# Nanobody substitutions against a bacterial DUF4258 protein

The target is a bacterial DUF4258 domain-containing protein, and the sequence shown may be just one domain of it. The binding site combines helical surfaces, a short strand and nearby loops.

Target sequence: MDILTIRKKIAAGNFNIVDHALTEAFKDGISVNDIIYCINNGKIIETYPSRKRCLIFSMLNLDIPLHVAVDYSSEEIDIMTAYIPDSRSWIKFQIRKRGKK

The binder is a 126-residue nanobody that starts as: QVQLVESGGGLVQPGGSLRLSCAASGFTFSKSNMNWVRQPPGKGLEWVSGISGNGDLITYADSVEGRFTIIRDNDKKMVYLQMTSLKTEDTAVYYCAKDFYVFKRGGETHYISDSEGQGTQVTVSS

Backbone model:
Amino acid sequence: MDILTIRKKIAAGNFNIVDHALTEAFKDGISVNDIIYCINNGKIIETYPSRKRCLIFSMLNLDIPLHVAVDYSSEEIDIMTAYIPDSRSWIKFQIRKRGKK
Amino acid sequence: QVQLVESGGGLVQPGGSLRLSCAASGFTFSKSNMNWVRQPPGKGLEWVSGISGNGDLITYADSVEGRFTIIRDNDKKMVYLQMTSLKTEDTAVYYCAKDFYVFKRGGETHYISDSEGQGTQVTVSS
Repeated sequence: MDILTIRKKIAAGNFNIVDHALTEAFKDGISVNDIIYCINNGKIIETYPSRKRCLIFSMLNLDIPLHVAVDYSSEEIDIMTAYIPDSRSWIKFQIRKRGKK
Repeated sequence: QVQLVESGGGLVQPGGSLRLSCAASGFTFSKSNMNWVRQPPGKGLEWVSGISGNGDLITYADSVEGRFTIIRDNDKKMVYLQMTSLKTEDTAVYYCAKDFYVFKRGGETHYISDSEGQGTQVTVSS
């Protein structure tokens, strides 16, 4: 799945935001507009083909990073989670750090 | 302040053509997604078409694809909807909208919009 196909589905209203994704995003002050901005202006940084999922990254505003996890297993796209990545787990918010410690 | 002013509506016969215009001001037009949405009599809002700020992504609702064309002119800050092969079910008030998106949550349809105009009436009738 490429980012242009995802953006086309977003623009056409062929997407769903799961309640968990909105609940967690709101705790971080992240709006629906921020999620849409990330998809429209960001890039795919990880793909999980067996689960038909990908992770999209963008910088919001001046310096706020956002990750949006997208499921494309059905006709509509599902926004599964949106969160602000931290530096403990990500290099430059884009490269997953290995290790569990 | 964001202002969107639609025009060009009217009465046309089935099979006819009409071109709607939207004049935009008060924001960075070339960076905003622009949309046409419509409200048929007694019904809710229905998204019709969208175009991205640089024009590289154009989308249409299934019901109008092949008959309607969305066009933007960033120099004049205008959005157009060229409508052809009009049908009676196309009768509605047509709105120009800035950054309009439709999504589902809990099985219900929701939308988010930054701004919409006052609308222009299109009536398709014999």

All structures and binding effects described here are predicted by computation, and none is measured in a laboratory. Residues are numbered sequentially along each chain, without an antibody numbering scheme. Each mutant is made from the parent, meaning the best design so far, and is compared with it.

## L57I

Binder L57, in the CDR2 region, rests against R7 and K8 on the target's first helix. True or false: L57I would boost affinity?

True, predicted affinity rises sharply, and this mutant becomes the parent. I57 keeps those contacts and also reaches target L4. Elsewhere, binder T59 trades target K8 for A12, and binder I112 picks up target I36. Isoleucine branches closer to the backbone than leucine, a shape that probably fits this helix face better.

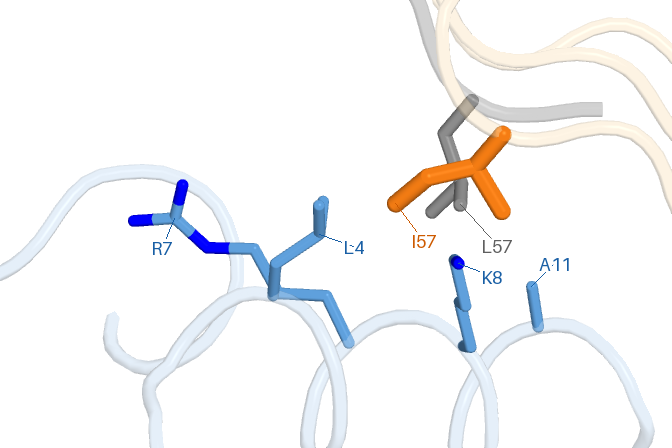
L57I, with the old side chain in gray, the new one in orange and target L4, R7, K8 and A11 in blue. These views use one predicted model apiece and draw its polar contacts as dashes; the text follows the consensus of the predictions, so the two can differ.

## I57P

Binder I57 now touches target L4, R7 and K8. Does the I57P mutant retain, exceed or fall short of the parent's binding?

It falls far short in the prediction, and no reliable bound arrangement emerges. Proline restricts the backbone and removes its amide hydrogen, which may distort the segment facing the helix.

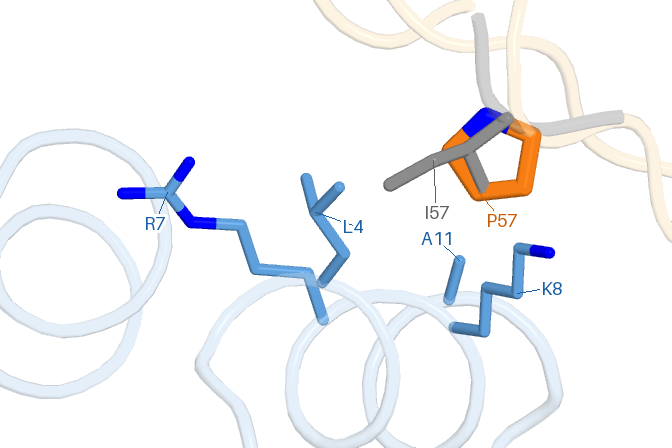
I57P beside target L4, R7, K8 and A11.

## T59V

Binder T59, further along the same segment, lies against target A11 and A12. What does T59V do to binding?

It enhances predicted binding and is carried forward. V59 touches the same alanines. Valine resembles threonine in shape but has a methyl in place of the hydroxyl, which likely suits this small nonpolar patch.

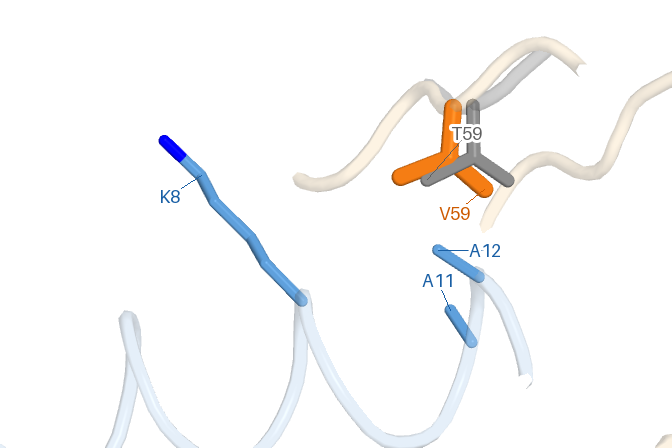
T59V with target K8, A11 and A12.

## Y101H

Binder Y101, in CDR3, contacts target I10 and I36 and hydrogen-bonds to target N40. Is it true that Y101H would raise affinity?

No, computed affinity drops steeply. The mutant cannot be placed on the target with confidence. The smaller, more polar histidine may be unable to cover the isoleucines while also reaching N40.

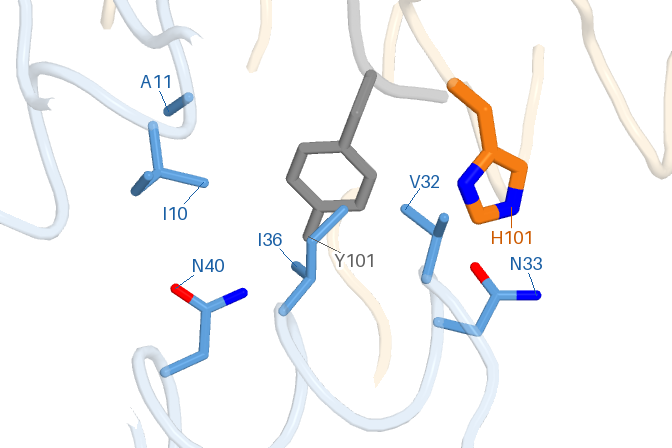
Y101H laid onto the parent's pose, near target I10, I36 and N40.

## I57W

Binder I57 sits among target L4, R7 and K8. Does I57W match, beat or trail the parent?

Its modelled binding trails by a wide margin. W57 still meets target L4 and K8 but exchanges R7 for A11, which binder Y101 now touches too. The bulky indole probably sits poorly where a compact branched side chain fits, so new contacts need not mean a better interface.

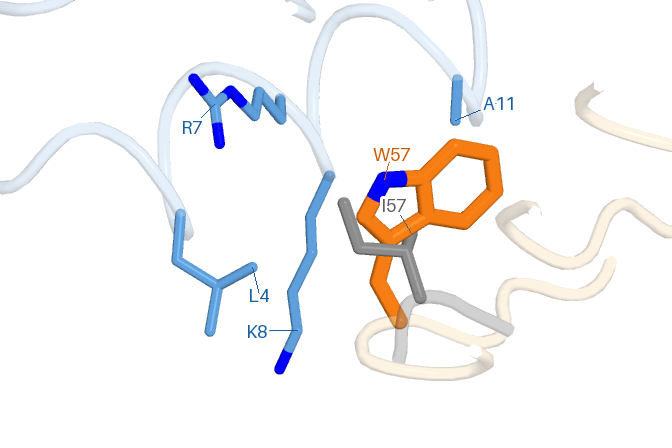
I57W alongside target L4, R7, K8 and A11.

## F103M

Binder F103, in CDR3, nestles against F15 and I17 of the target's strand and V32 of a neighboring helix. How does F103M affect binding?

It severely impairs predicted binding, leaving the binder's position uncertain. Methionine is hydrophobic too, but its flexible chain is likely a poor substitute for a broad, rigid ring.

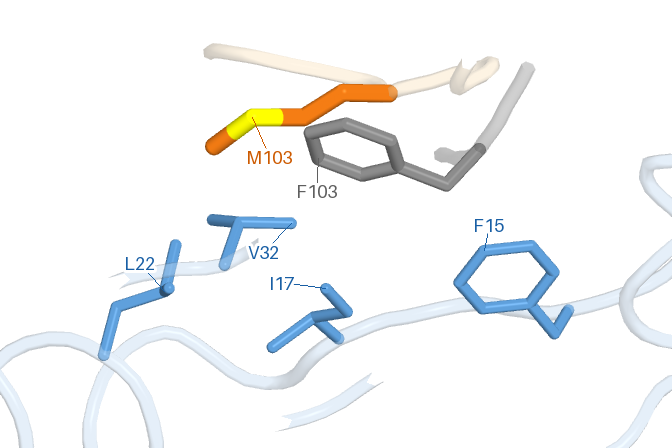
F103M overlaid on the parent's pose, with target F15, I17, L22 and V32.

## V59L

Binder V59 covers target A11 and A12. True or false: V59L would strengthen binding?

False; expected affinity falls a long way, and no dependable complex is found. The alanines let the binder come close to the helix, so the longer leucine may simply lack room.

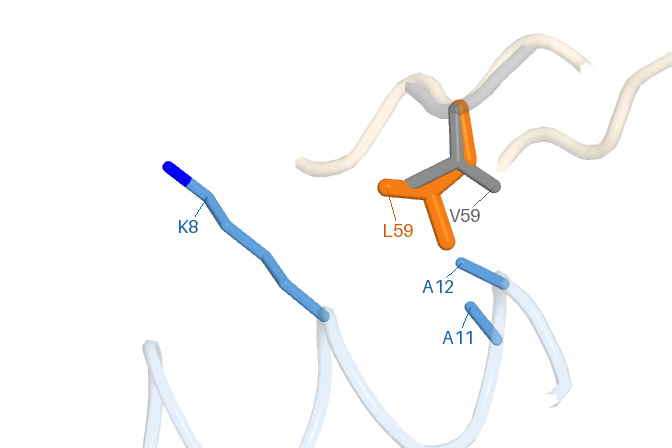
V59L placed on the parent's pose, beside target K8, A11 and A12.

## K104E

Binder K104, in CDR3, makes backbone-to-backbone hydrogen bonds with target F15 and I17, touches target N16 and E76, and forms a salt bridge with E76. Does K104E keep, surpass or fall below the parent's binding?

It is predicted to fall far below, with no well-defined binding geometry. Reversing the charge presumably turns attraction to E76 into repulsion, which could also unsettle the backbone pairing.

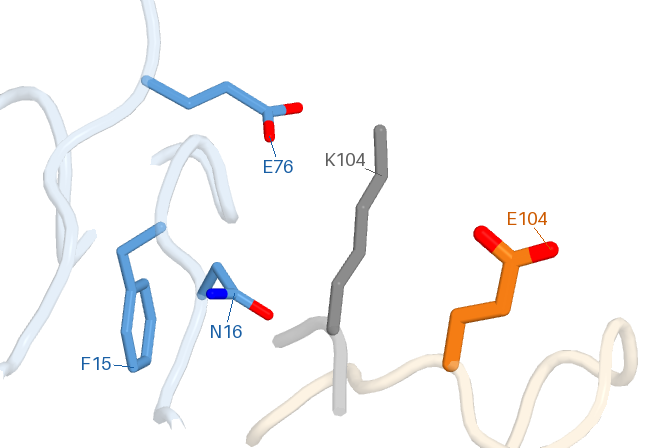
K104E superimposed on the parent's pose, with target F15, N16 and E76.

## I112W

Binder I112, late in CDR3, leans on the target helix at V32 and N33. What effect does I112W have on binding?

It greatly weakens computed binding, and the resulting contacts are too uncertain to interpret. Tryptophan is probably too large for the space between the loop and this helix.

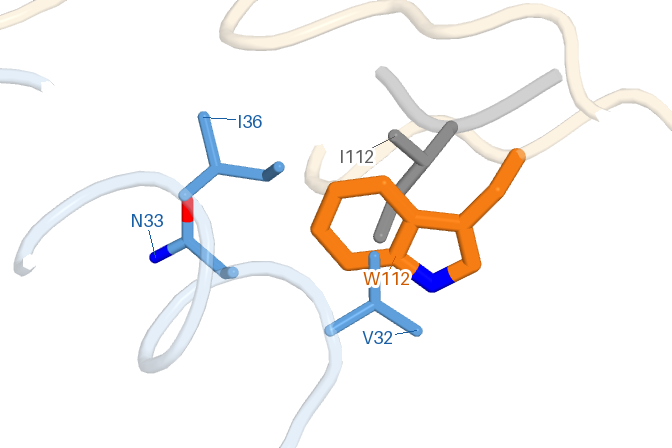
I112W next to target V32, N33 and I36.

## F103V

The ring of binder F103 spans target F15, I17 and V32. Is it true that F103V would improve affinity?

No, predicted affinity is much lower, and the mutant finds no convincing placement. Valine keeps the nonpolar character but is likely too short to bridge the strand and the helix.

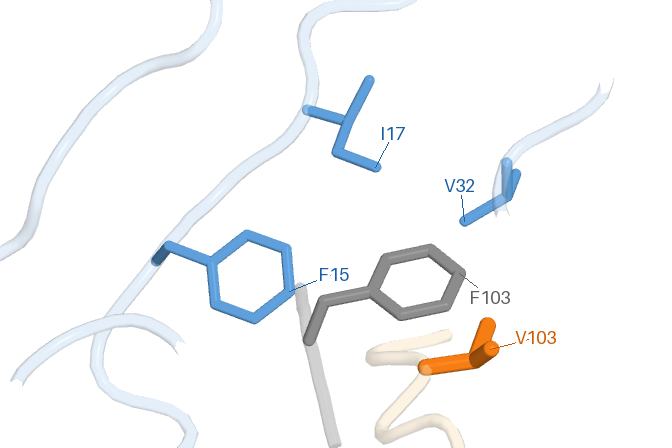
F103V laid onto the parent's pose, facing target F15, I17 and V32.

## K104I

Binder K104 pairs with the target backbone at F15 and I17 and offers its charge to target E76. Does K104I retain, exceed or fall short of the parent's binding?

Its modelled binding falls far short, without a trustworthy pose. Isoleucine suits strands and brings no negative charge, so the result suggests that avoiding repulsion is not enough. Lysine's reach and positive tip seem to matter in themselves.

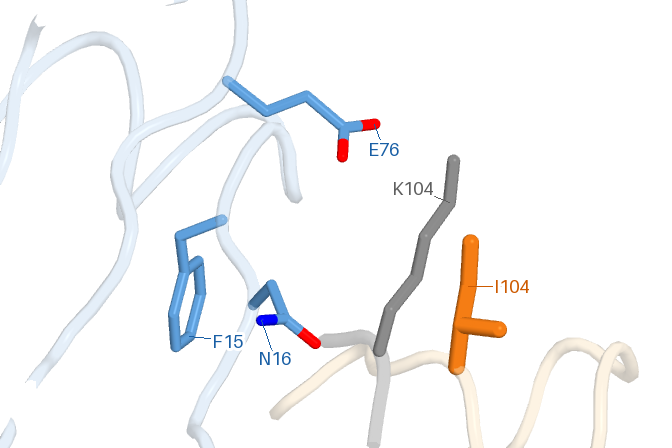
K104I overlaid on the parent's pose, near target F15, N16 and E76.

## F103Y

Binder F103 occupies the hydrophobic patch of target F15, I17 and V32. What does F103Y do to binding?

It leaves predicted binding about unchanged, and the parent keeps F103. Y103 touches the same target residues. The shared aromatic ring appears to do the work, while the added hydroxyl brings no evident benefit.

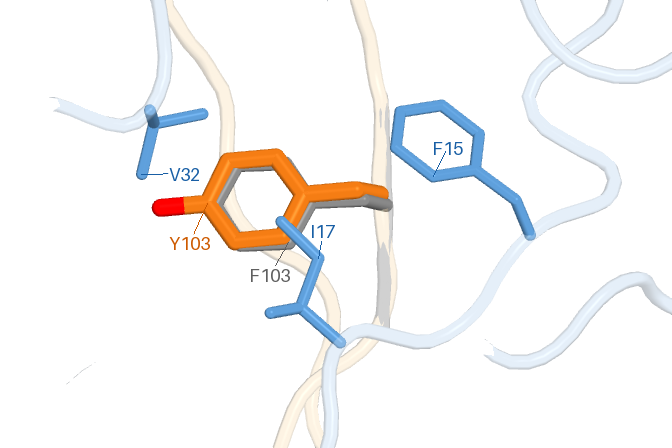
F103Y with target F15, I17 and V32.

## K104Y

Binder K104 runs along the target strand from F15 to I17 and forms its salt bridge with target E76. True or false: K104Y would increase affinity?

False; computed affinity decreases greatly, and how the mutant would sit is unclear. Tyrosine is long and can hydrogen-bond, but a neutral ring probably cannot replace the charge pairing.

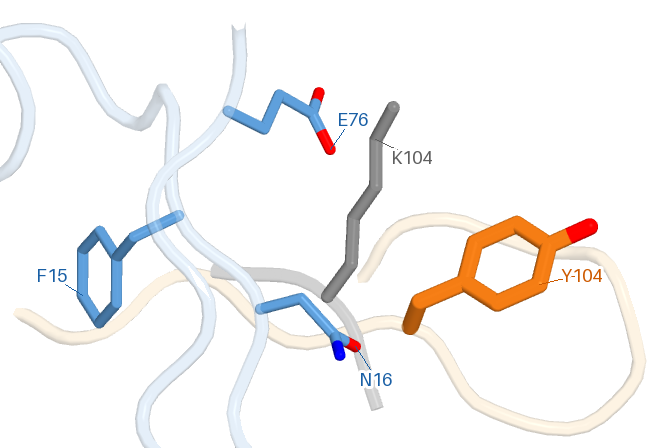
K104Y placed on the parent's pose, beside target F15, N16 and E76.

## Y101Q

Binder Y101 lies across target I10 and I36 while hydrogen-bonding to target N40. Does Y101Q equal, outdo or lag behind the parent?

It lags in predicted binding. Q101 still touches both isoleucines, adds target F15 and hydrogen-bonds to the backbone of I10. However, the N40 bond is gone, and binder I57 loses target L4. The new interactions apparently make up only part of what the tyrosine supplies.

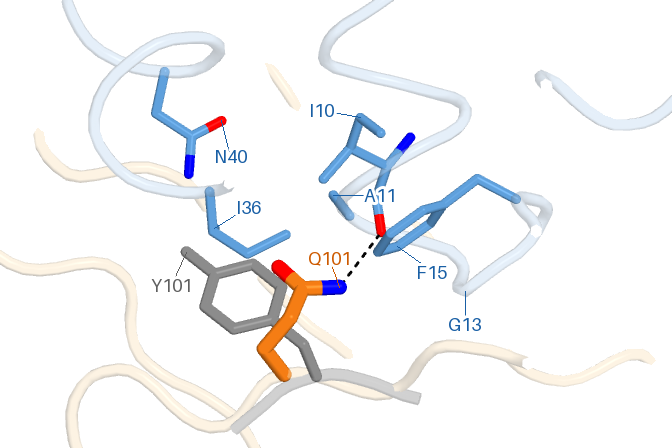
Y101Q among target I10, A11, G13, F15, I36 and N40.

## I112L

Binder I112 meets target V32 and N33. How does I112L change binding?

It impairs modelled binding, although L112 touches both of those residues. The contacts alone do not explain the loss. Isoleucine's branching may give a closer fit or a steadier loop.

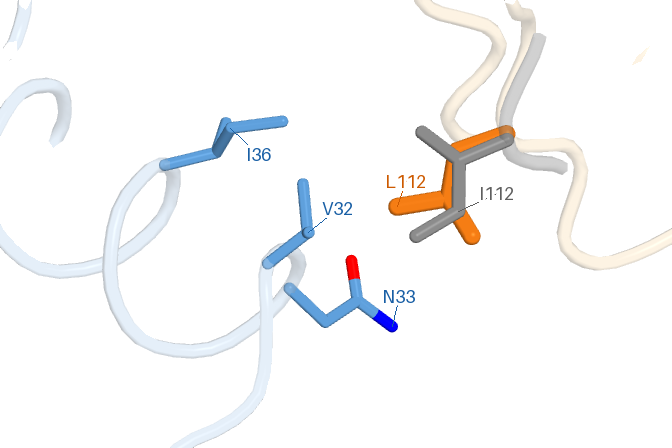
I112L beside target V32, N33 and I36.

## I112P

The side chain of binder I112 rests on target V32 and N33. Is it true that I112P would tighten binding?

No, expected affinity drops heavily, and the bound arrangement is unresolved. Proline may bend CDR3 unfavorably while offering less side chain to the helix.

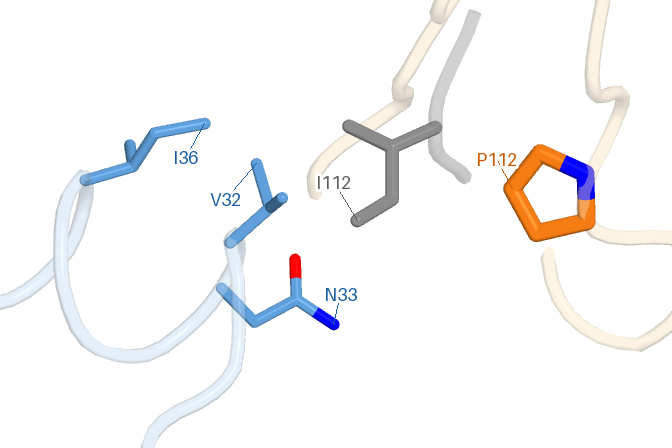
I112P superimposed on the parent's pose, with target V32, N33 and I36.

## F103D

Binder F103 has nonpolar partners in target F15, I17 and V32. What happens to binding with F103D?

Predicted binding is badly impaired, with no credible placement on the target. Aspartate removes the ring and would bring a charge into a hydrophobic patch, where shedding its water is likely to be costly.

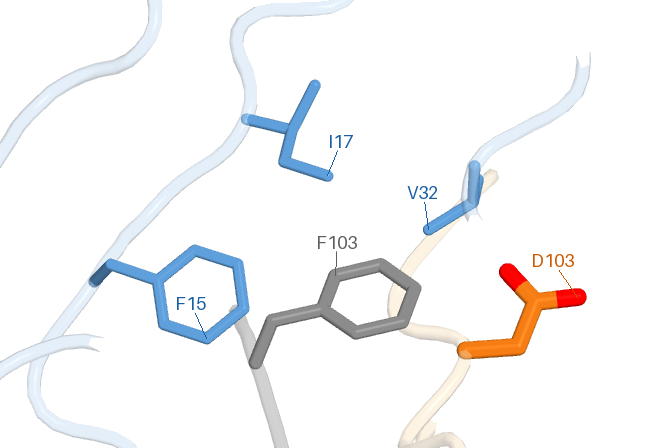
F103D laid onto the parent's pose, near target F15, I17 and V32.

## Y101K

Binder Y101 links target I10 on one helix with I36 and N40 on another. Does Y101K preserve, exceed or fall short of the parent's binding?

It is computed to fall far short, and its position is in doubt. Lysine has length but no flat ring, and its charge is probably unwelcome beside the isoleucines.

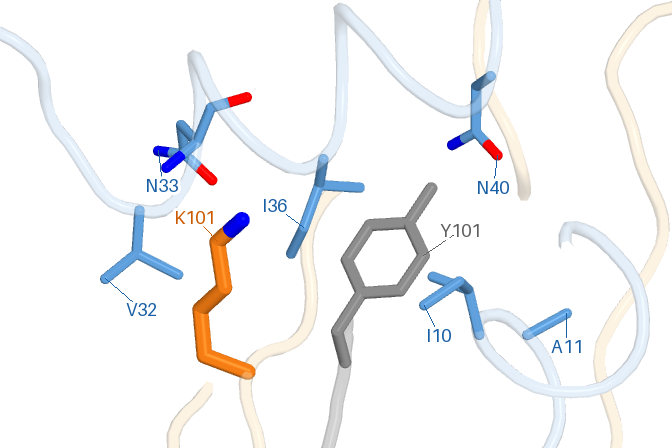
Y101K overlaid on the parent's pose, with target I10, I36 and N40.

## R105V

Binder R105, in CDR3, forms a salt bridge with target D19 and touches target L22. True or false: R105V would boost affinity?

True, predicted affinity goes up, and the substitution is kept. V105 gives up the salt bridge but stays against L22, and binder G106 gains a backbone hydrogen bond to D19. Binder K104 loses its close packing with target E76 while keeping that salt bridge. The compact valine may let the loop settle so that its backbone serves D19 in place of a flexible arginine.

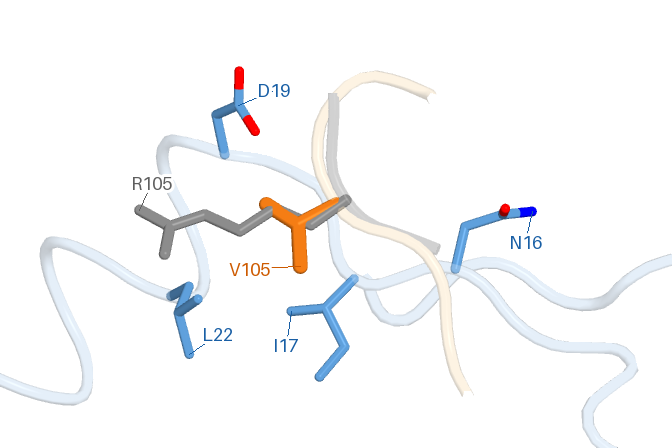
R105V with target N16, I17, D19 and L22.

## L57I+T59V+R105V

The best design overall carries L57I+T59V+R105V. It is predicted to bind far better than the starting nanobody, and its interface is modelled with confidence.

Final sequence: QVQLVESGGGLVQPGGSLRLSCAASGFTFSKSNMNWVRQPPGKGLEWVSGISGNGDIIVYADSVEGRFTIIRDNDKKMVYLQMTSLKTEDTAVYYCAKDFYVFKVGGETHYISDSEGQGTQVTVSS

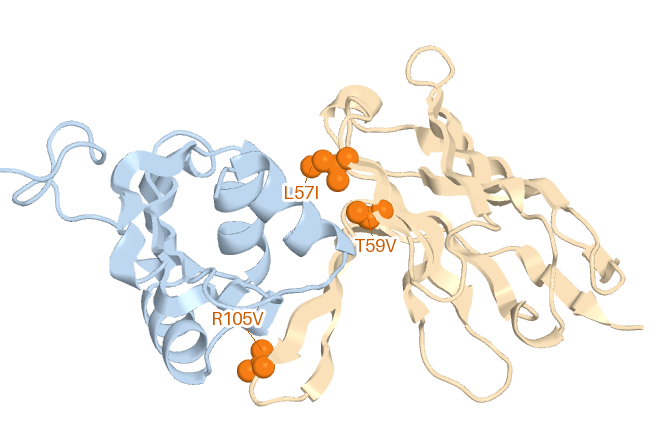
The whole final complex, with the target in pale blue, the binder in pale orange and the side chains of L57I+T59V+R105V as orange spheres.

## What does this target want from a binder?

Along the target's first helix, the predictions favor compact, nonpolar side chains that branch near the backbone. Binder I57 fits target L4, R7 and K8, and binder V59 fits target A11 and A12. The binder's framework residue W47 also touches A12, though no mutant tests it.

In CDR3, they favor tyrosine at 101 to join target I10, I36 and N40, and phenylalanine or tyrosine at 103 to cover target F15, I17 and V32. Lysine is preferred at 104, where the backbone pairs with the target's strand and the charge meets target E76. Valine at 105 suits target L22, with binder G106 bonding to target D19, and isoleucine at 112 suits target V32, N33 and I36.

The predictions argue against proline or tryptophan at binder positions 57 and 112, and against even the modest change to leucine at 59 or 112. They also disfavor nonaromatic residues at 103, histidine, glutamine or lysine at 101, and neutral or acidic residues at 104. Salt bridges are best judged individually: every tested replacement of binder K104 is predicted to be very costly, whereas binder R105 gives way to valine with a predicted gain.